The target is a DUF5076 domain-containing protein from Cyanobacteriota.

Target sequence (its residues carry no prefix): MTSVDNERPDNLMPTLLEIRDSGQCRTLEFSCVVNTLKTTGHEDVAVWLENHQASYHEIVTQDFAQWLKDHFPDEPESIAQDAAAATGLDMPEDSFS

Starting antibody Fv (heavy chain H: and light chain L:, each numbered sequentially): VH: QVQLVQSGAEVKKPGASVKVSCKAFGYTFRTSFMHWVRQAPGQGLEWVGWIFPYTGRTNYAQKFQGRVTMTRDTSISTAYMELSRLRSDDTAVYYCARQNGDIVALDIWGQGTMVTVSS VL: DIQMTQSPSSVSASVGDRVTIACRASESINNKLNWYQQRPGKAPQLLIYAASSLHSGVPSRFSGSGSGTDFTLTINSLQPEDFATYYCQQSYVDSLTFGGGTKLEIK

Structure prediction before any mutation:
Amino acid sequence: MTSVDNERPDNLMPTLLEIRDSGQCRTLEFSCVVNTLKTTGHEDVAVWLENHQASYHEIVTQDFAQWLKDHFPDEPESIAQDAAAATGLDMPEDSFS
Amino acid sequence: QVQLVQSGAEVKKPGASVKVSCKAFGYTFRTSFMHWVRQAPGQGLEWVGWIFPYTGRTNYAQKFQGRVTMTRDTSISTAYMELSRLRSDDTAVYYCARQNGDIVALDIWGQGTMVTVSS
Amino acid sequence: DIQMTQSPSSVSASVGDRVTIACRASESINNKLNWYQQRPGKAPQLLIYAASSLHSGVPSRFSGSGSGTDFTLTINSLQPEDFATYYCQQSYVDSLTFGGGTKLEIK
């Protein structure tokens, strides 16, 4: 919106966790995620993401994936893989299928 | 392995409150939505609401707004539902049910807690 | 709210019969529809998710179909343990709703 909206919300990662675990969207489906955030009471995160759409892929595949490893280190690999698989394209094996 | 165990049956008078517990075993409690669903005798299933245990965020069916409170204690993997200002038509079996986020369905249900409200 | 309408409300059938139960949503829910079985005196159990996907351990005589607003649960070659009440439930939005149920009775 304005230049004062450049800081990442403190609740970004927990909010992405809620969206992923709700199963309402694949995490990389930007439009679905933003719309779900607006309808579930996360309007401030939704607006911030709309202003940072170009960074969204990196936010999910790198920052959120790392956050999951840091906060859930004993969780099955499938939680971290689920975030990356939901994004679809930019895993270490990105050239093959 | 994965199961939900609920607290025992309750008999209450109109105007009282009831708090039902649901203890989770065998899965990561804090990252799975927990739903509460009730069923009056001889009737269908009625969604009451959910809690997301990691954040404590809740969402309640409109019918229960202002009378229901869902909480949790992640240190003991337990969810709670409290219903206040009870009336006779709150007589029902109350179930907790885990949402499996991968398939977006209630794949594990507690055994149910009968709550009877009678004068 | 998304209303879910099941029909019929009850059906009588014999072991070995093929039974079809319908569920209709008041608006499109894509394939976000689940089916549950509830035997008398028991908690519900998940049968089918995402309209047509069989939950682990569910016999292959159960199948689901449909998309949008119209959905069907089919039980082929009905068994004695299948006499129960069946519920559809939408998961399109996080405020869930169930159908009114279909009671399957032995004839």
């Amino acid at each position: 919106m304005t230049s004062v909206d450049n800081e990442r919300p403190d609740n970004l990662m927990p909010t992405l966790l809620e969206i992923r675990d709700s199963g309402q969207c694949r995490t990389l489906e930007f439009s679905c995620v933003v719309n779900t955030l607006k309808t579930t009471g996360h309007e401030d995160v939704a607006v911030w993401l709309e202003n940072h759409q170009a960074s969204y892929h990196e936010i999910v595949t790198q920052d959120f994936a790392q956050w999951l490893k840091d906060h859930f280190p004993d969780e099955p690999e499938s939680i971290a893989q689920d975030a990356a698989a939901a994004t679809g394209l930019d895993m270490p094996e990105d050239s093959f299928s | 392995q994965v199961q939900l165990v609920q607290s025992g049956a309750e008999v209450k008078k109109p105007g009282a409150s009831v708090k039902v517990s649901c203890k989770a075993f065998g899965y990561t409690f804090r990252t799975s939505f927990m739903h509460w669903v009730r069923q009056a005798p001889g009737q269908g299933l009625e969604w009451v609401g959910w809690i997301f245990p990691y954040t404590g965020r809740t969402n309640y069916a409109q019918k229960f707004q202002g009378r229901v409170t869902m909480t949790r204690d992640t240190s003991i993997s337990t969810a709670y539902m409290e219903l206040s200002r009870l009336r006779s038509d709150d007589t029902a079996v109350y179930y907790c049910a885990r949402q499996n986020g991968d398939i977006v369905a209630l794949d594990i249900w507690g055994q149910g807690t009968m709550v009877t409200v009678s004068s | 709210d998304i209303q879910m309408t099941q029909s019929p409300s009850s059906v009588s059938a014999s072991v070995g019969d093929r039974v079809t139960i319908a569920c209709r949503a008041s608006e499109s829910i894509n394939n976000k529809l689940n089916w549950y079985q509830q035997r008398p005196g028991k908690a519900p159990q998940l049968l089918i998710y995402a309209a047509s996907s069989l939950h682990s351990g569910v016999p292959s005589r159960f199948s689901g179909s449909g998309s949008g607003t119209d959905f069907t649960l089919t039980i082929n070659s009905l068994q004695p343990e299948d006499f129960a009440t069946y519920y559809c439930q939408q998961s399109y939005v996080d405020s869930l709703t169930f159908g009114g149920g279909t009671k399957l009775e032995i004839k």

The structures and binding effects described here, however plausible, are computed rather than measured.

## Mutant 1: H:His30

This mutant has histidine in place of H:Arg30, a CDR-H1 residue that rests against the target's Phe72. Taken on its own, the swap appears binding-neutral in the prediction, and the starting design remains the incumbent. Histidine only grazes Phe72, which suggests that the arginine's packing there is worth little.

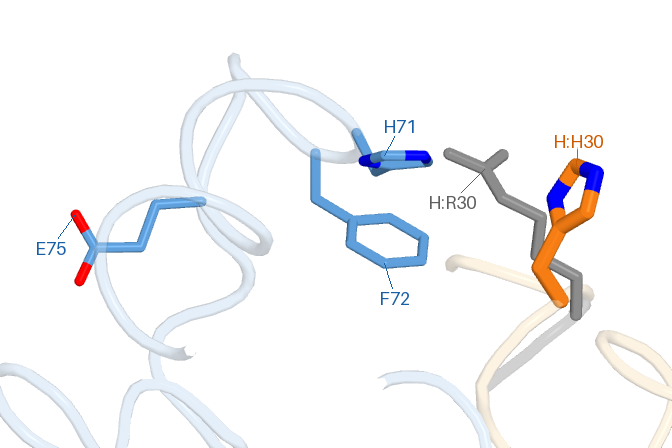
Histidine (orange) in place of H:Arg30 (gray), with the target's His71, Phe72 and Glu75 in blue. Throughout, dashed lines are the polar contacts of just the one model drawn; only those that persist from model to model count as bonds in the text.

## Mutant 2: H:Arg31

Arginine goes in place of H:Thr31, which lies against Leu17 and Phe72. The predicted change in binding is a large increase, and this mutant becomes the incumbent. Arginine keeps both contacts and reaches Asp21, packing against it and forming a salt bridge. That pairing probably outweighs the repulsion from nearby Arg20.

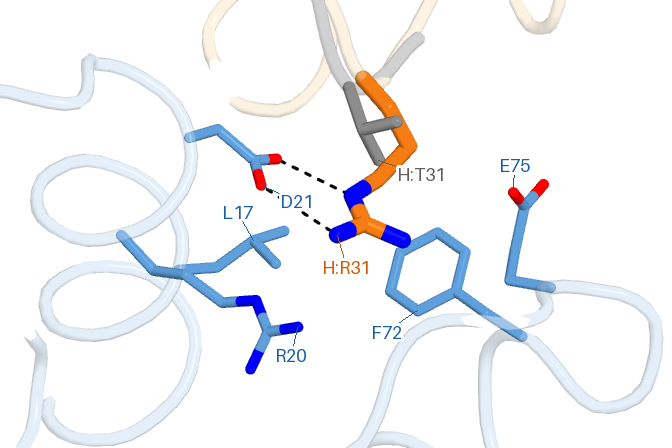
Arginine in place of H:Thr31, with Leu17, Arg20, Asp21 and Phe72.

## Mutant 3: H:Asn31

Asparagine is tried in place of H:Arg31, which touches Leu17 and Phe72 and pairs with Asp21. Due to this swap, the modelled interaction is severely undermined. No reliable pose emerges, but a short, neutral amide presumably cannot replace arginine's reach and charge.

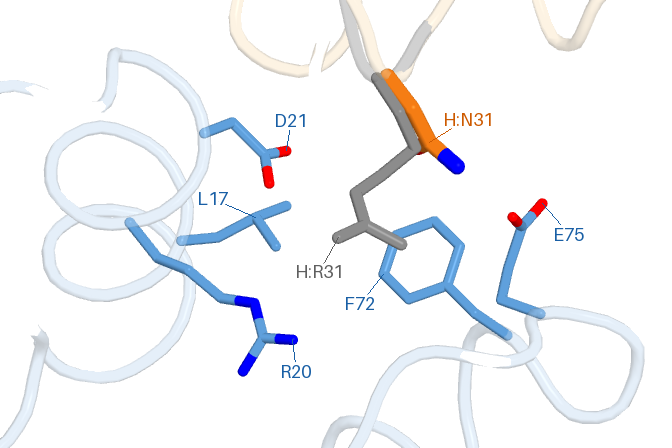
Asparagine in place of H:Arg31, overlaid on the incumbent's pose, with Leu17, Asp21 and Phe72.

## Mutant 4: H:Asn52

In CDR-H2, asparagine stands in place of H:Phe52, whose ring covers Leu17, Glu18 and Asp21 on a target helix. It would seem that the swap leaves predicted affinity far lower. The mutant cannot be placed with confidence; a likely cause is the loss of a broad nonpolar face against the helix.

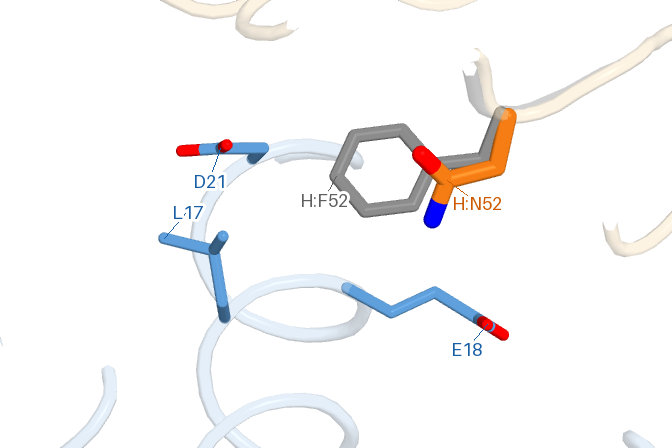
Asparagine in place of H:Phe52, overlaid on the incumbent's pose, with Leu17, Glu18 and Asp21.

## Mutant 5: H:Asn31 and H:Glu57

Two swaps come together: asparagine in place of H:Arg31, the partner of Asp21, and glutamate in place of H:Arg57, which forms a salt bridge with Glu18 and hydrogen bonds to His42 and the Thr40 backbone. Taken together, they are predicted to disfavor binding strongly. The pose is uncertain. Glutamate might repel Glu18, but H:Asn31 alone already does heavy damage, so the glutamate's share is unknown.

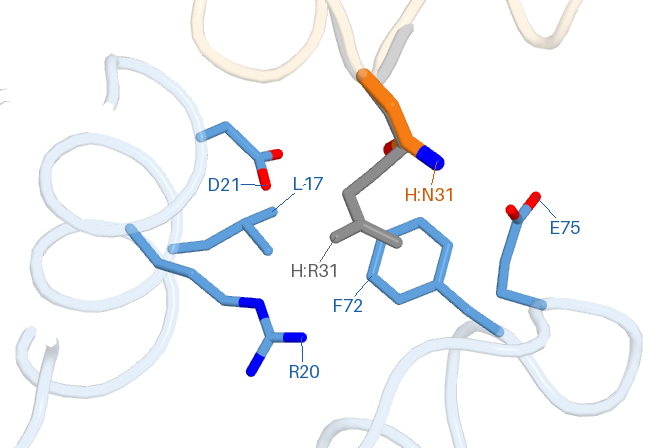
Asparagine in place of H:Arg31 in the double mutant, overlaid on the incumbent's pose, with Leu17, Asp21 and Phe72.

## Mutant 6: H:Val50

Valine goes in place of H:Trp50, a CDR-H2 residue that only brushes Glu18. The computed change in binding is a large decrease. No dependable pose is found, and so faint a contact does not explain the loss. The bulky indole may support neighboring binder side chains.

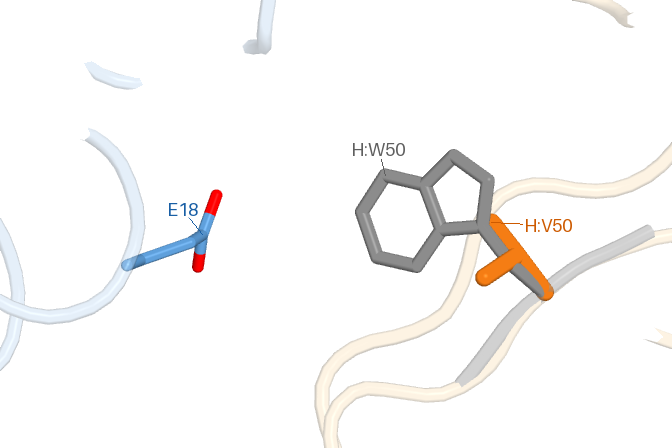
Valine in place of H:Trp50, overlaid on the incumbent's pose, with Glu18.

## Mutant 7: L:Ser93

In CDR-L3, serine sits in place of L:Val93, which has a glancing contact with Gln24. The modelled interaction is essentially undisturbed, and the swap is not kept. Serine meets Gln24 just as lightly, so polarity seems to matter little at this edge.

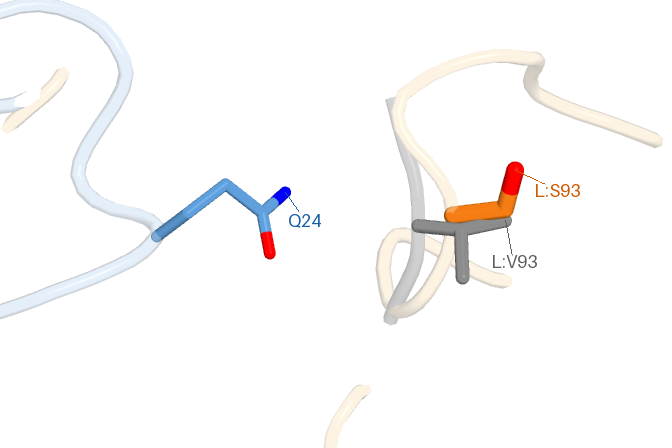
Serine in place of L:Val93, with Gln24.

## Mutant 8: H:Thr33

This mutant carries threonine in place of H:Phe33, a CDR-H1 ring pressed against Glu18, Asp21 and Ser22. It would seem to leave computed affinity much lower. Threonine hydrogen bonds to Asp21 through both side chain and backbone, H:Thr28 gains contact with Phe72, and H:Asp102 pairs with Arg20. However, the ring's packing is gone, and H:Arg31 loses its Leu17 contact and Asp21 salt bridge. The new contacts apparently cannot repay those losses.

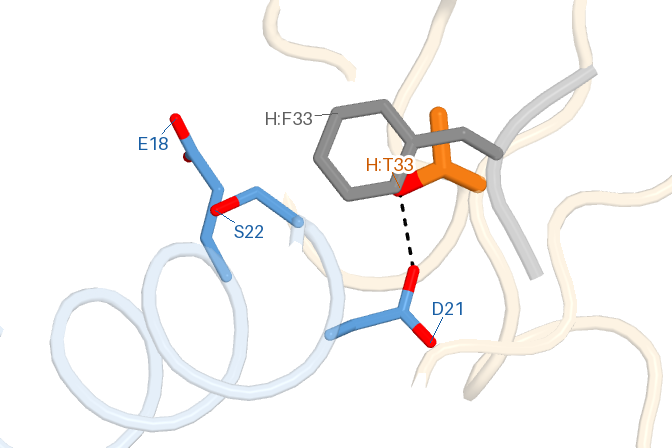
Threonine in place of H:Phe33, with Glu18, Asp21 and Ser22.

## Mutant 9: H:Leu99

In CDR-H3, leucine is tried in place of H:Gln99, which hydrogen bonds to the Ser22 backbone. Taken on its own, the swap is predicted to favor binding, and it joins H:Arg31 in the incumbent. Leucine trades the hydrogen bond for packing against Ser22. A nonpolar side chain may be cheaper to bury here than an amide, which must shed its water.

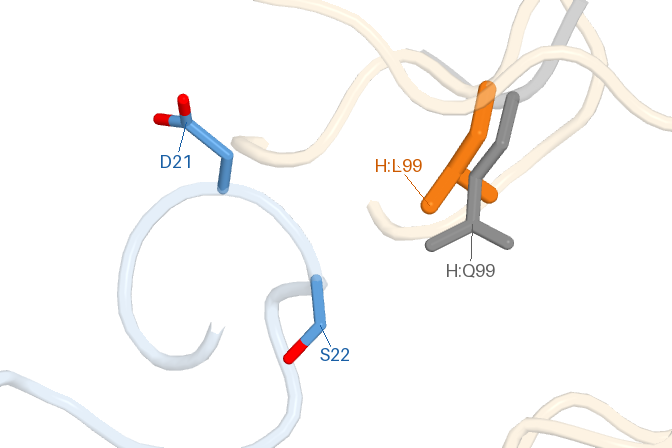
Leucine in place of H:Gln99, with Asp21 and Ser22.

## Mutant 10: H:Asn57 and L:Tyr91

Asparagine in place of H:Arg57, which engages Glu18, Thr40 and His42, comes with tyrosine in place of L:Ser91, which has no consistent target contact in this incumbent. The predicted change in binding for the pair is a decrease. Asparagine touches Glu18, both it and H:Thr55 hydrogen bond to that residue, and the L:Tyr91 backbone bonds to Gln24. Losing the salt bridge and the links to Thr40 and His42 is a plausible cause, though neither swap is tested alone.

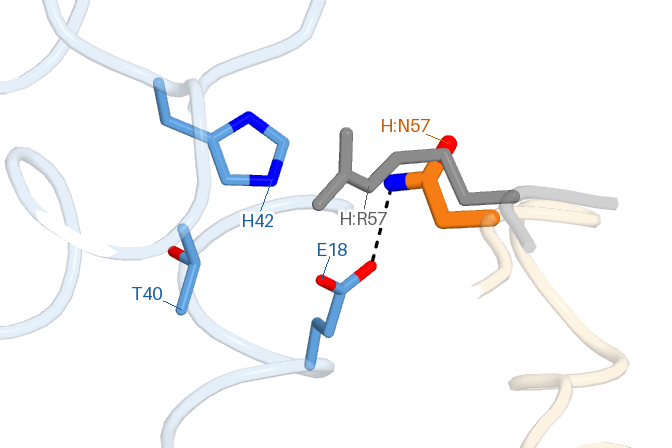
Asparagine in place of H:Arg57, with Glu18, Thr40 and His42.

## Mutant 11: H:Arg50

Arginine goes in place of H:Trp50, at the fringe of Glu18. Due to this swap, the modelled interaction is undermined. Despite its complementary charge, arginine finds no lasting target contact, and H:Arg57 stops packing against Glu18. As with valine, the result fits a role for tryptophan in bracing its neighbors.

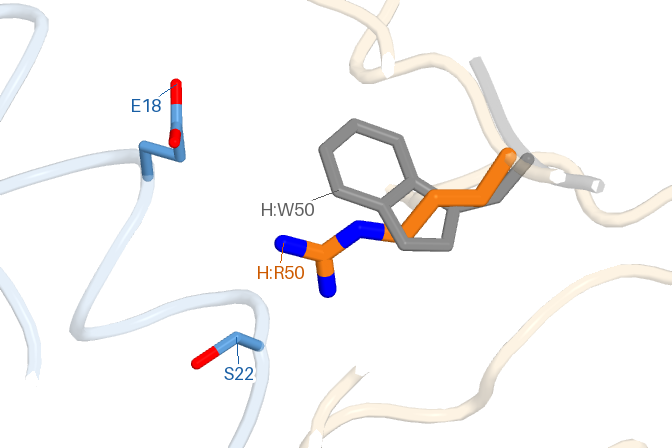
Arginine in place of H:Trp50, with Glu18 and Ser22.

## Mutant 12: H:Tyr57

Tyrosine stands in place of H:Arg57, which links helical Glu18 to the loop residues Thr40 and His42. It would seem that this leaves expected affinity far lower. Tyrosine retains only the packing against His42, suggesting that the position depends on arginine's charge and hydrogen bonds more than on bulk.

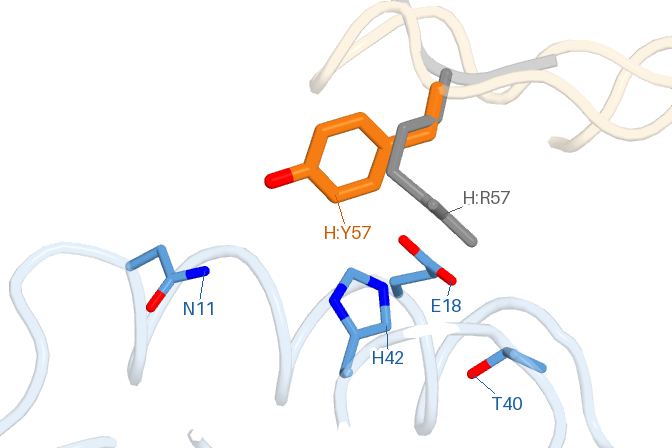
Tyrosine in place of H:Arg57, with Asn11, Glu18, Thr40 and His42.

## Mutant 13: H:Val30 and L:Lys49

Valine in place of H:Arg30, which leans on Phe72, is combined with lysine in place of L:Tyr49, a framework residue without stable target contact. Taken together, the swaps appear to favor binding in the prediction, and both enter the incumbent. Valine still packs against Phe72, lysine makes no regular contact, and H:Arg31 loses a salt bridge it had with Glu75. These contacts do not explain the gain, and neither swap can be credited separately.

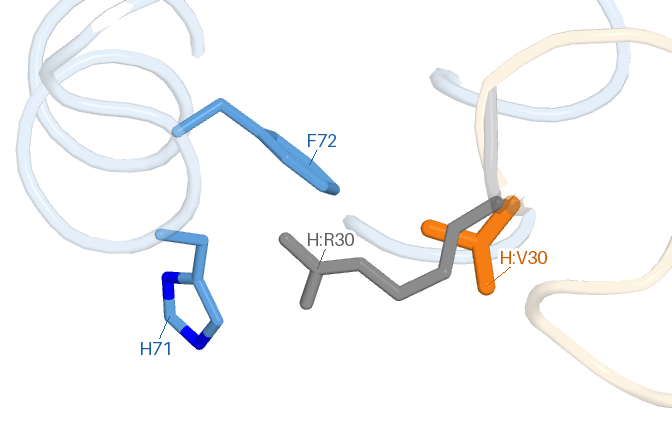
Valine in place of H:Arg30, with His71 and Phe72.

## Mutant 14: H:Phe54

In CDR-H2, phenylalanine sits in place of H:Tyr54, which nestles against Pro14, Leu17, Trp67 and Phe72. The computed change in binding is negligible, so tyrosine stays. All four contacts persist, implying that this hydrophobic patch has little use for the hydroxyl.

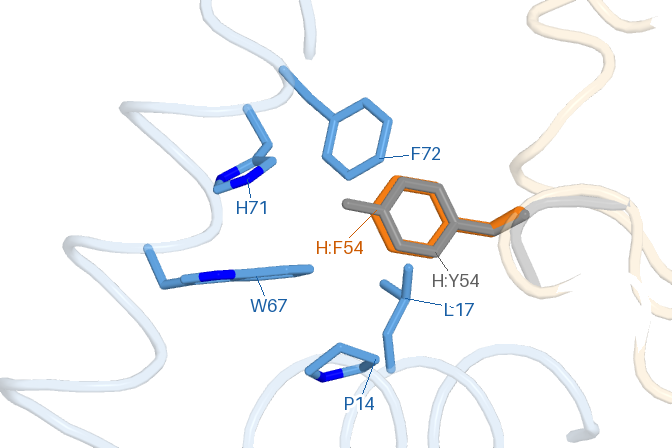
Phenylalanine in place of H:Tyr54, with Pro14, Leu17, Trp67 and Phe72.

## Mutant 15: H:Leu104

Leucine goes in place of H:Val104, a CDR-H3 residue lying over Gly23. The predicted interaction is largely undisturbed, and the incumbent keeps valine. Leucine covers the same glycine, and its extra carbon seems to find nothing more to touch.

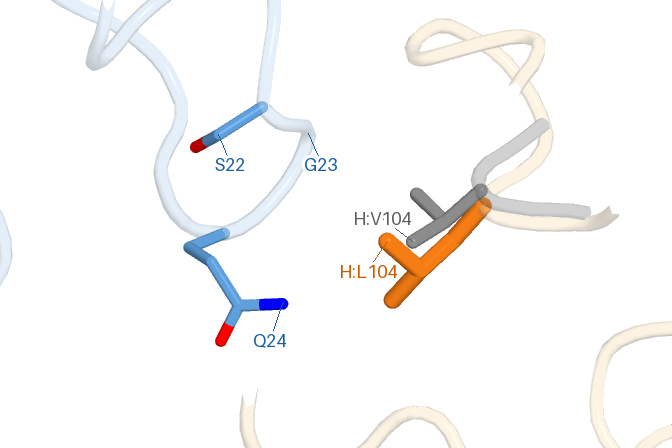
Leucine in place of H:Val104, with Ser22, Gly23 and Gln24.

## Mutant 16: H:Ser31

Serine is tried in place of H:Arg31, which now pairs with both Asp21 and Glu77 while contacting Leu17 and Phe72. It would seem that the swap leaves modelled affinity much lower. Serine holds only Phe72, which H:Thr28 also comes to touch. Losing both salt bridges and the Leu17 contact probably accounts for the drop.

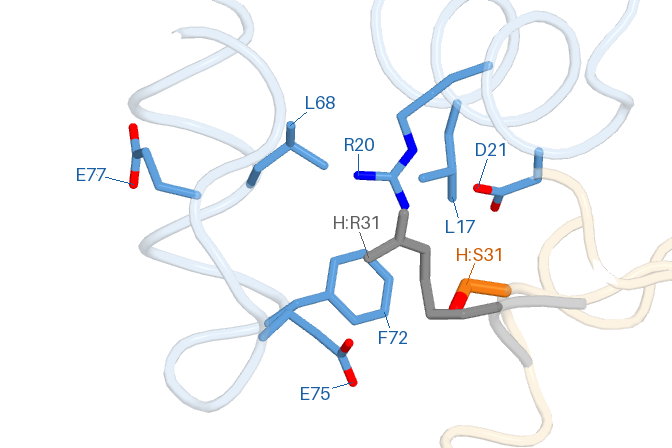
Serine in place of H:Arg31, with Leu17, Asp21, Phe72 and Glu77.

## Mutant 17: H:Thr31

Threonine, the starting residue, goes in place of H:Arg31, with its contacts to Leu17, Asp21, Phe72 and Glu77. Taken on its own, this swap is predicted to disfavor binding. The salt bridges disappear, but threonine touches Leu17 as well as Phe72. Its extra methyl group may be why it suffers less than serine.

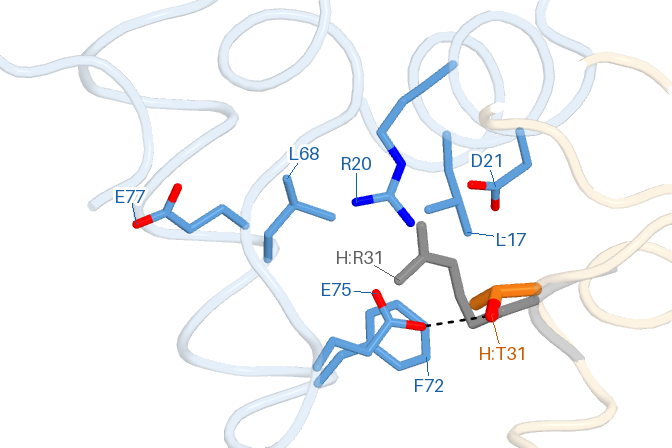
Threonine in place of H:Arg31, with Leu17, Asp21, Phe72 and Glu77.

## Mutant 18: L:Asn94

In CDR-L3, asparagine stands in place of L:Asp94, which skims Gln24 and Thr40. There is no appreciable change in predicted binding, and the incumbent stands. Asparagine makes the same marginal contacts, so the charge here appears unimportant.

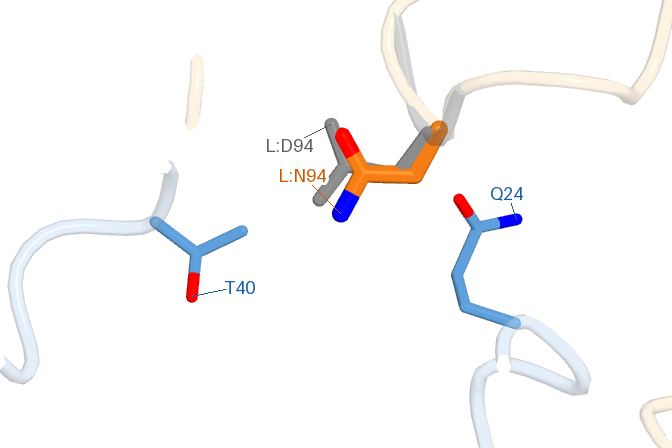
Asparagine in place of L:Asp94, with Gln24 and Thr40.

## The best design and what the predictions favor

The best design overall is mutant 13, which carries H:Val30, H:Arg31, H:Leu99 and L:Lys49. It has a confidently modelled interface and is predicted to bind far better than the start.

Its sequence: VH: QVQLVQSGAEVKKPGASVKVSCKAFGYTFVRSFMHWVRQAPGQGLEWVGWIFPYTGRTNYAQKFQGRVTMTRDTSISTAYMELSRLRSDDTAVYYCARLNGDIVALDIWGQGTMVTVSS VL: DIQMTQSPSSVSASVGDRVTIACRASESINNKLNWYQQRPGKAPQLLIKAASSLHSGVPSRFSGSGSGTDFTLTINSLQPEDFATYYCQQSYVDSLTFGGGTKLEIK

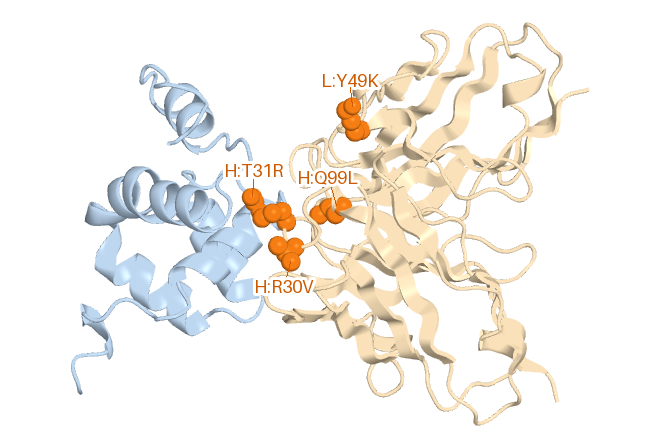
The whole final complex, with the target pale blue, the binder pale orange and the side chains that differ from the start as orange spheres.

The predictions favor a heavy chain that grips the helix from Leu17 to Ser22 with two arginines and a set of aromatic rings. H:Arg31 pairs with Asp21 and Glu77 while covering Leu17 and Phe72, and H:Arg57 ties together Glu18, Thr40 and His42. H:Phe33 and H:Phe52 lie against the helix, and H:Trp50 is preferred despite its slight direct contact.

Around this core, leucine is favored over glutamine at H:99. Tyrosine or phenylalanine serves at H:54, and valine or leucine at H:104, while L:93 and L:94 tolerate the swaps tried. H:Val30 and L:Lys49 are supported only as a pair. The predictions argue against replacing either key arginine or exchanging the rings at H:33, H:50 and H:52 for small or polar side chains, even where new hydrogen bonds form.